Side-chain changes in a minibinder against a bacterial pyrophosphokinase

The target is 2-amino-4-hydroxy-6-hydroxymethyldihydropteridine pyrophosphokinase from a Paracoccaceae bacterium.

Target sequence: MSPKPLPKDVSCLCLIGSNQKWLGLPSKDVVIETLRRFQEKNLYVRSLSRFYKTPAFPAGSGPDFANVAIEILFKGESDSLLEIFHSIEKEMGRKREKRWGERTVDIDLISFGTMVFPDVAVQRSWVNLPLAEQMQKAPDRLIVPHPRMQDRAFVLGPLMDIAPDWCHPVTGQTVRQMFEALPEMDKATLEIL

Starting minibinder: MIRDDVKILKVEVFDNEYEIELEFNGKKITLFPEKPKGVKDPETIDELLDIQIDVQLSGYEKQ

This is the structural model for those sequences.
């Protein structure tokens, strides 16, 4: 076994979610299998959160999600990491009969070190986007840190388990601060699996 | 704990991580899973450790 990753590796926070069965496995086990693919692809899974059950949005649109947050250590550029994420998502989808719209697993990049991409002004505009517009608008390019994390219990809740003191490079708020600012109704949607 | 194909040889516990010696496929392997900083319940931490070991071992299953 090789020693711990070197300090030069980039710490990345990711969210993995599934609301689908895969090869007969429940969605929690689908997420665990996805994490195994991370290791097989040389993405070092340093830590993981508890697994959380959250409702699909909008209400009634599908089964509940099983979500986990992880910290990985990665040597390389963010584009390369996203290509690996997409490859894993395809592998998980390829082992199911391709029917209708539902994805087996979603892998979201939350942060890539202290990177702000494409720049502070663009990232901040997404952070400041009114909620009504968030439902109508999607980024046409990579935005890092994740453009909607500050408003999403299903992101912040699991992150409290592994990175409560992580500081958003644009807003200066920690995960704890962002989570505590969420409406109580949103926090109440989180159920530990 | 765990998978039938793993034998835990030694566990050391540090503030932020474990050092775990185990035998898998006839080889001694050492893993360094990190503790979730925001989780305090010991039974939960142990459950997550089991998952983390399983995940980290997936890179060694090619024999």

All structures and outcomes here are computed, and none has been measured in a laboratory.

The first step puts methionine in place of the binder's Glu17, asparagine in place of Gln52 and phenylalanine in place of Val55. Predicted binding is far weaker, and the starting design stays the current lead. In that design, Glu17 forms a salt bridge with target Lys4, Gln52 hydrogen-bonds to the backbone of target Arg46, and Val55, on the binder's helix, rests against target Leu35, Gln39 and Val45. The variant yields no reliable complex, so the cause cannot be traced.

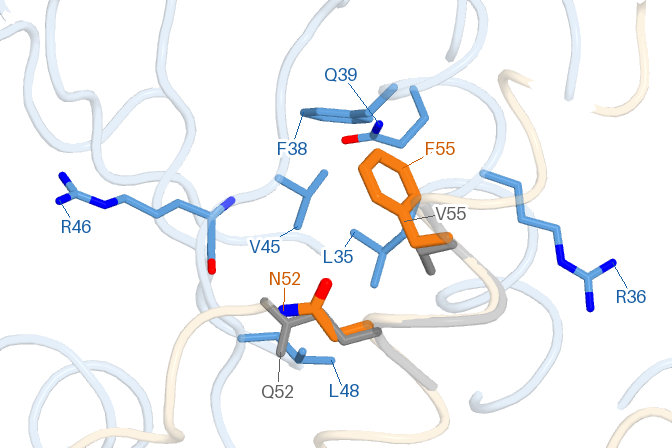
Phe55 and Asn52 (orange) overlaid on the starting pose, with the old side chains in gray and target residues, including Leu35, Gln39, Val45 and Arg46, in blue. Each close-up shows one of several predicted models, with close polar atoms joined by dashes; the description keeps to bonds found in a majority of the models.

With proline in place of Lys28 and arginine in place of Glu34, predicted binding is stronger, and this design becomes the current lead. Binder position 28 has no lasting target contact either way. Strand residue 34 keeps its backbone hydrogen bonding to target Arg46, but trades a salt bridge with that residue for a like-charge encounter. Relief of the repulsion between Glu34 and target Glu71 may outweigh this, although neither mutation is tested alone.

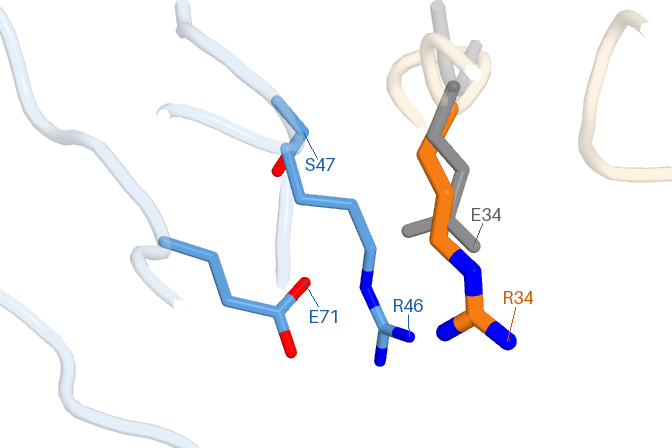
Arginine in place of Glu34, beside target Arg46, Ser47 and Glu71.

Lysine in place of Arg34 and asparagine in place of Gly38 leave predicted binding about the same. Lys34 forms a salt bridge with target Glu71, while Asn38, in a loop, adds a hydrogen bond to the backbone of target Met160 and touches target Pro164. The extra contacts bring no evident benefit, and neither mutation is kept.

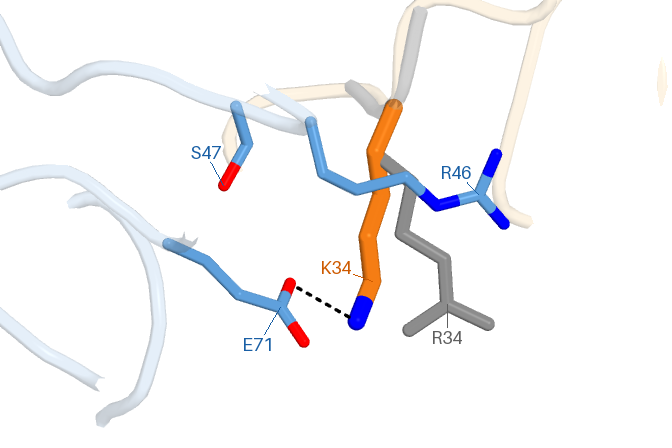
Lysine in place of Arg34, beside target Arg46, Ser47 and Glu71.

Next come tyrosine in place of Val55 and glutamine in place of Ser58. Predicted binding is weaker, and both are dropped. The ring reaches target Leu48 as well as valine's partners, while Gln58 lacks serine's hydrogen bond to the backbone of target Arg36. The binder shifts and loses backbone hydrogen bonds to target Tyr44, Arg46 and Asp161, which suggests that the bulkier helix face pushes it out of position.

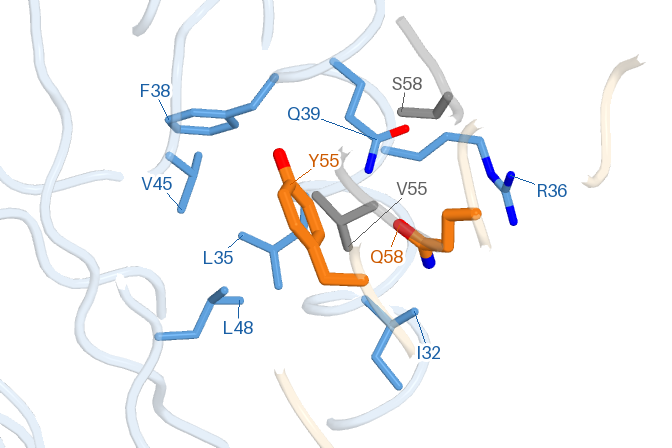
Tyr55 and Gln58 in place of valine and serine, near target Leu35, Arg36, Gln39 and Leu48.

Glutamate in place of Thr44 and methionine in place of Gln52 give stronger predicted binding and a new current lead. Both sit on the binder's helix. Glu44 keeps threonine's contact with target Arg50 and adds a salt bridge to it. Met52 gives up glutamine's hydrogen bond but lies along the target strand from Val45 to Leu48, a surface that plausibly suits a flexible, nonpolar chain. Either mutation could account for the gain.

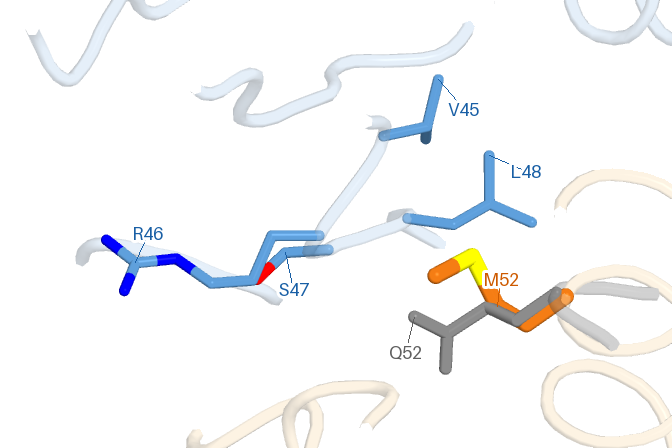
Methionine in place of Gln52, with target Val45, Arg46, Ser47 and Leu48.

The next step places threonine at the binder's Glu23, phenylalanine at Pro33 and alanine at Ser58. Predicted binding is stronger, and all three are carried forward. Position 23 makes no consistent target contact, Phe33 only grazes the target strand, and Ala58 sits against target Arg36 as serine did. The binder's Lys37 gains contacts with target Pro164 and Asp165, while contacts with target Gln39 and Glu71 lapse. Alanine favors helices, which may help, but the contacts offer no clear explanation.

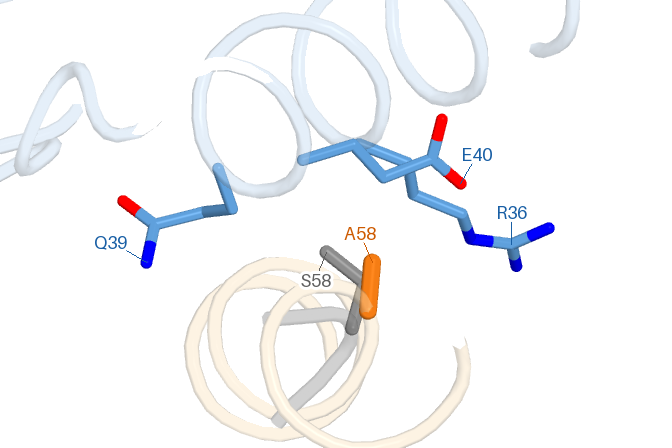
Alanine in place of Ser58, near target Arg36, Gln39 and Glu40.

Histidine in place of Ala58, on its own, makes predicted binding weaker, so alanine stays. The ring still touches target Arg36 and adds a hydrogen bond to target Glu40, but the binder's Val55 loses contact with target Val45. A larger residue here seems to disturb the seating of the helix by more than a new bond repays.

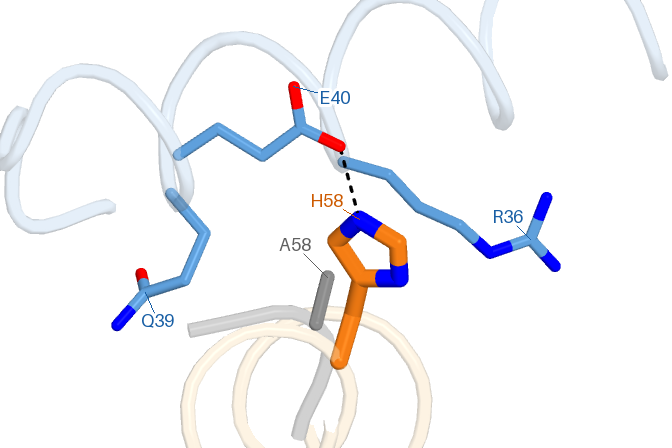
Histidine in place of Ala58, near target Arg36, Gln39 and Glu40.

With phenylalanine in place of Glu17, predicted binding is essentially unchanged, as is the current lead. The glutamate by now only brushes target Lys4, and the ring finds no stable partner, so this strand position appears peripheral. The binder's Lys37 also loses its contacts with target Pro164 and Asp165, at no apparent cost.

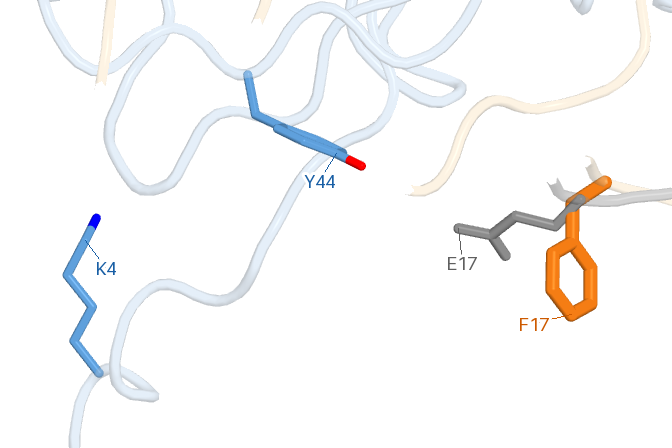
Phenylalanine in place of Glu17, with target Lys4 and Tyr44.

Tyrosine in place of Phe32, leucine in place of Val39 and arginine in place of Glu47 together make predicted binding weaker, and none is retained. Tyr32 keeps the backbone bond to target Tyr44, and Leu39, like valine, touches target Arg50 and Asp161. Arg47 forfeits a salt bridge with target Lys28, and the binder's Ile51 parts from target Ile32. Placing a positive charge near a lysine may loosen this part of the helix.

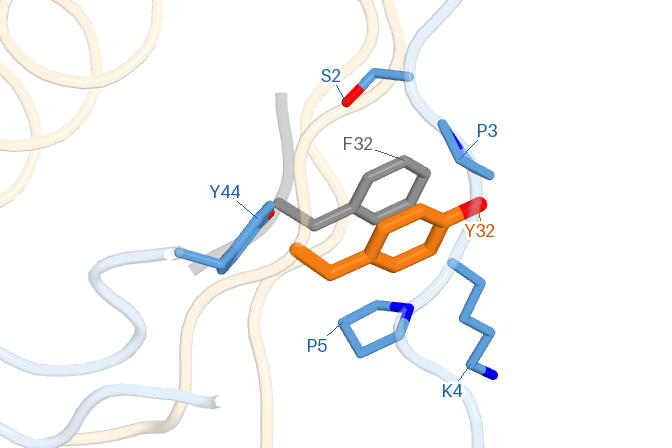
Tyrosine in place of Phe32, with target Pro3, Lys4, Pro5 and Tyr44.

Another step combines tyrosine in place of Phe32, tyrosine in place of Val39 and leucine in place of Tyr60. Predicted binding holds about level, and the current lead stands. Tyr32 again preserves its backbone bond, and position 60 loses only a faint contact with target Met1. Tyr39 hydrogen-bonds to the backbone of target Leu48, but the binder's own Leu48 loses target Ser49 and Arg50, so gains and losses may cancel.

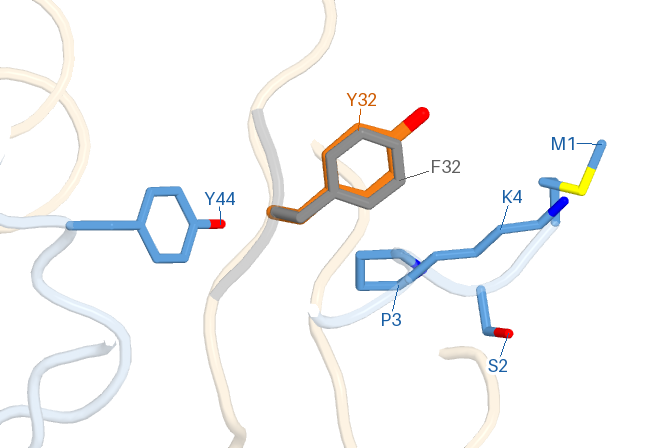
Tyrosine in place of Phe32, with target Met1, Pro3, Lys4 and Tyr44.

Leucine in place of Lys37 and glutamine in place of Glu47 make no appreciable difference to predicted binding and are not adopted. Salt bridges to target Asp165 and Lys28 both disappear, and Leu37 keeps only a slight contact with target Asp161. Neither ion pair seems essential, so the lost bridge alone probably does not explain the earlier result with Arg47.

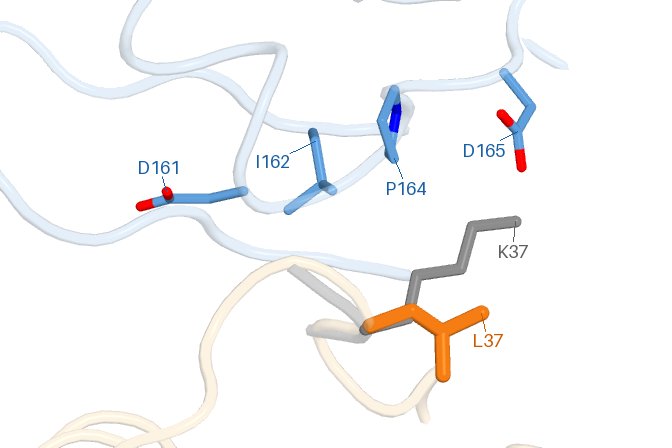
Leucine in place of Lys37, near target Asp161, Pro164 and Asp165.

With tryptophan in place of both Asp54 and Val55, predicted binding is far weaker, and the pair is discarded. Trp54 trades a salt bridge with target Arg36 for contact with that residue and target Ile32, and Trp55 spreads beyond valine's partners to target Gln39, Leu43 and Tyr44. Meanwhile the binder's Ile51, Met52 and Gln56 each lose a contact, as though the rings prop the helix away from the surface.

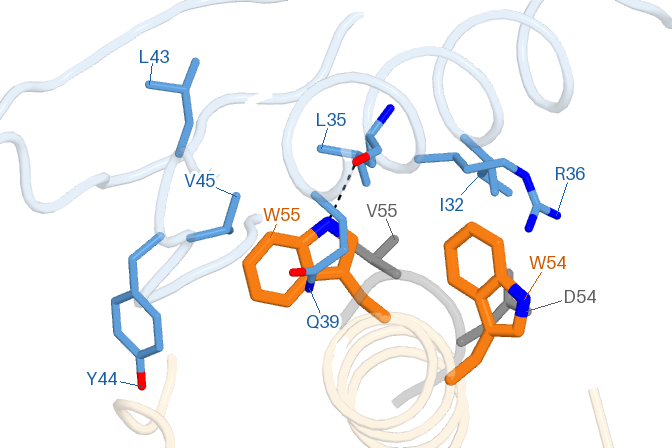
Tryptophans in place of Asp54 and Val55, among target Ile32, Leu35, Arg36, Gln39 and Val45.

Proline in place of Arg34 and valine in place of Ala58 give weaker predicted binding, leaving the current lead as it is. Proline has no amide hydrogen to donate, and the backbone bond to target Arg46 vanishes, along with that between the binder's Phe32 and target Tyr44. Val58 reaches past target Arg36 to Gln39 and Glu40. Broken strand pairing is a likely cause, though crowding at 58 may contribute.

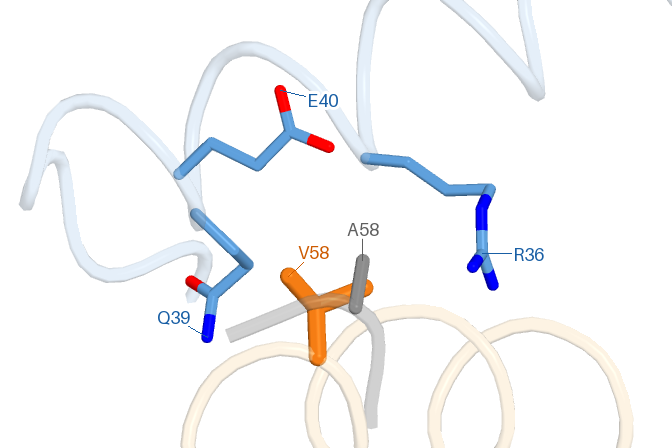
Valine in place of Ala58, near target Arg36, Gln39 and Glu40.

The following step puts leucine in place of Glu17, isoleucine in place of Phe32 and aspartate in place of Phe33. Predicted binding is much weaker, and all are rejected. Ile32 retains the backbone bond to target Tyr44 but no longer covers target Pro3 and Lys4, while positions 17 and 33 have little contact before or after. Losing two aromatic rings may weaken the interface or the binder's own fold; the contacts alone do not explain so large a drop.

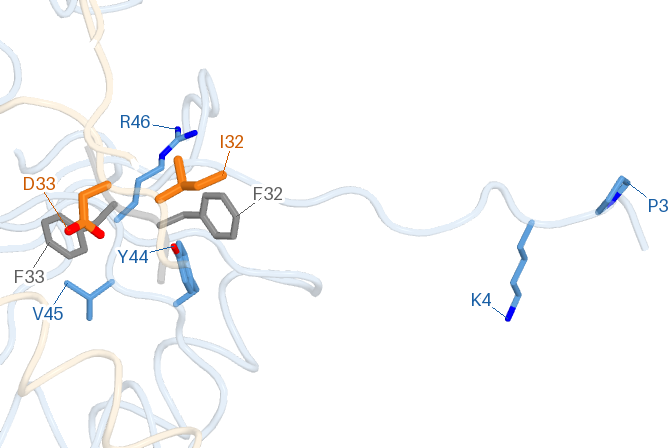
Isoleucine and aspartate in place of Phe32 and Phe33, with target Pro3, Lys4, Tyr44 and Arg46.

Aspartate in place of Glu17, alanine in place of Arg34 and serine in place of Ala58 yield weaker predicted binding and are set aside. Asp17 gains a salt bridge with target Arg46, Ser58 hydrogen-bonds to the backbone of target Arg36, and Ala34 keeps the strand pairing. These bonds do not account for the decline, which may reflect the loss of a long, basic side chain near target Glu71, or of alanine's support for the helix.

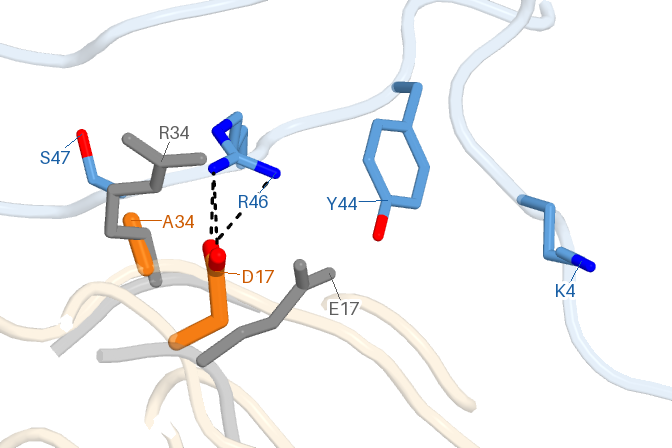
Alanine in place of Arg34 and aspartate in place of Glu17, with target Lys4, Arg46 and Ser47.

With lysine in place of Gly38, asparagine in place of Val55 and serine in place of Gln56, predicted binding is far weaker, and no dependable pose emerges. In the current lead, which stands, Gly38 bonds to the backbone of target Asp161, Val55 meets target Leu35 and Val45, and Gln56 bonds to the backbone of target Val45. Polar asparagine would suit that nonpolar patch poorly, but its share of the loss is unknown.

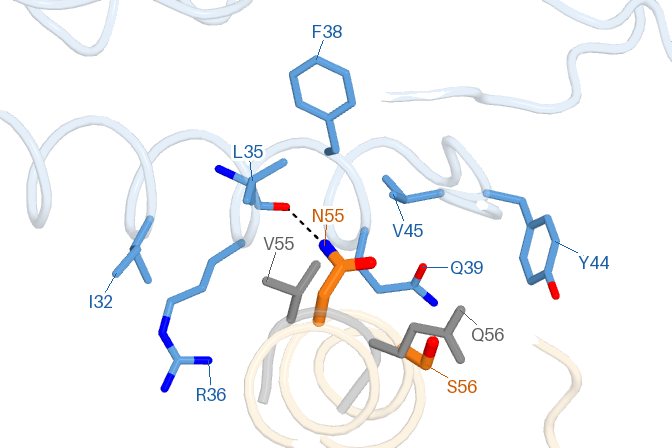
Asparagine and serine in place of Val55 and Gln56, near target Leu35, Gln39 and Val45.

Leucine in place of the binder's Lys35 makes predicted binding stronger and is kept. The lysine in this loop has no regular target contact, and leucine only skims target Leu48. However, the neighboring Arg34 gains a backbone bond to target Leu48, contact with target Ser47 and a salt bridge with target Glu71, while the binder's Lys37 releases target Asp161, Pro164 and Asp165. The benefit therefore seems indirect, arising from longer strand pairing.

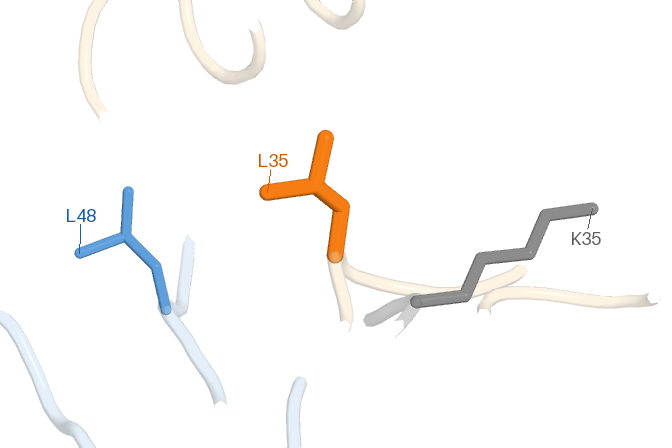
Leucine in place of the binder's Lys35, beside target Leu48.

This design is the best overall, with a confidently modelled interface and far stronger predicted binding than the start. It carries Thr23, Pro28, Phe33, Arg34, Leu35, Glu44, Met52 and Ala58, although the salt bridge from Glu44 is no longer evident.

Final sequence: MIRDDVKILKVEVFDNEYEIELTFNGKPITLFFRLPKGVKDPEEIDELLDIMIDVQLAGYEKQ

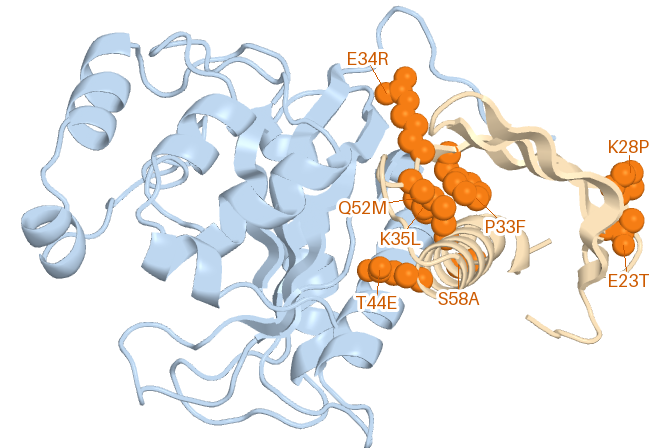
The final complex, with the target in pale blue, the binder in pale orange and side chains that differ from the start as orange spheres.

The predictions favor a binder that pairs a strand with target residues Tyr44 to Leu48 and lays a helix closely alongside. On the strand, they favor an aromatic residue at binder position 32 and a long, basic one at 34, near target Glu71, with leucine following at 35. On the helix, they favor nonpolar Leu48, Ile51 and Met52, a compact valine at 55 against target Leu35 and Val45, and alanine at 58. Asp54 pairs with target Arg36, and Gln56 bonds to the backbone of target Val45. The salt bridges from binder positions 17, 37 and 47 appear dispensable. The predictions disfavor proline at 34, aromatic or polar replacements at 55 and bulk at 58, although most of these were tried only alongside other mutations. Added contacts seem to be of little use when they unseat the helix or break the strand pairing.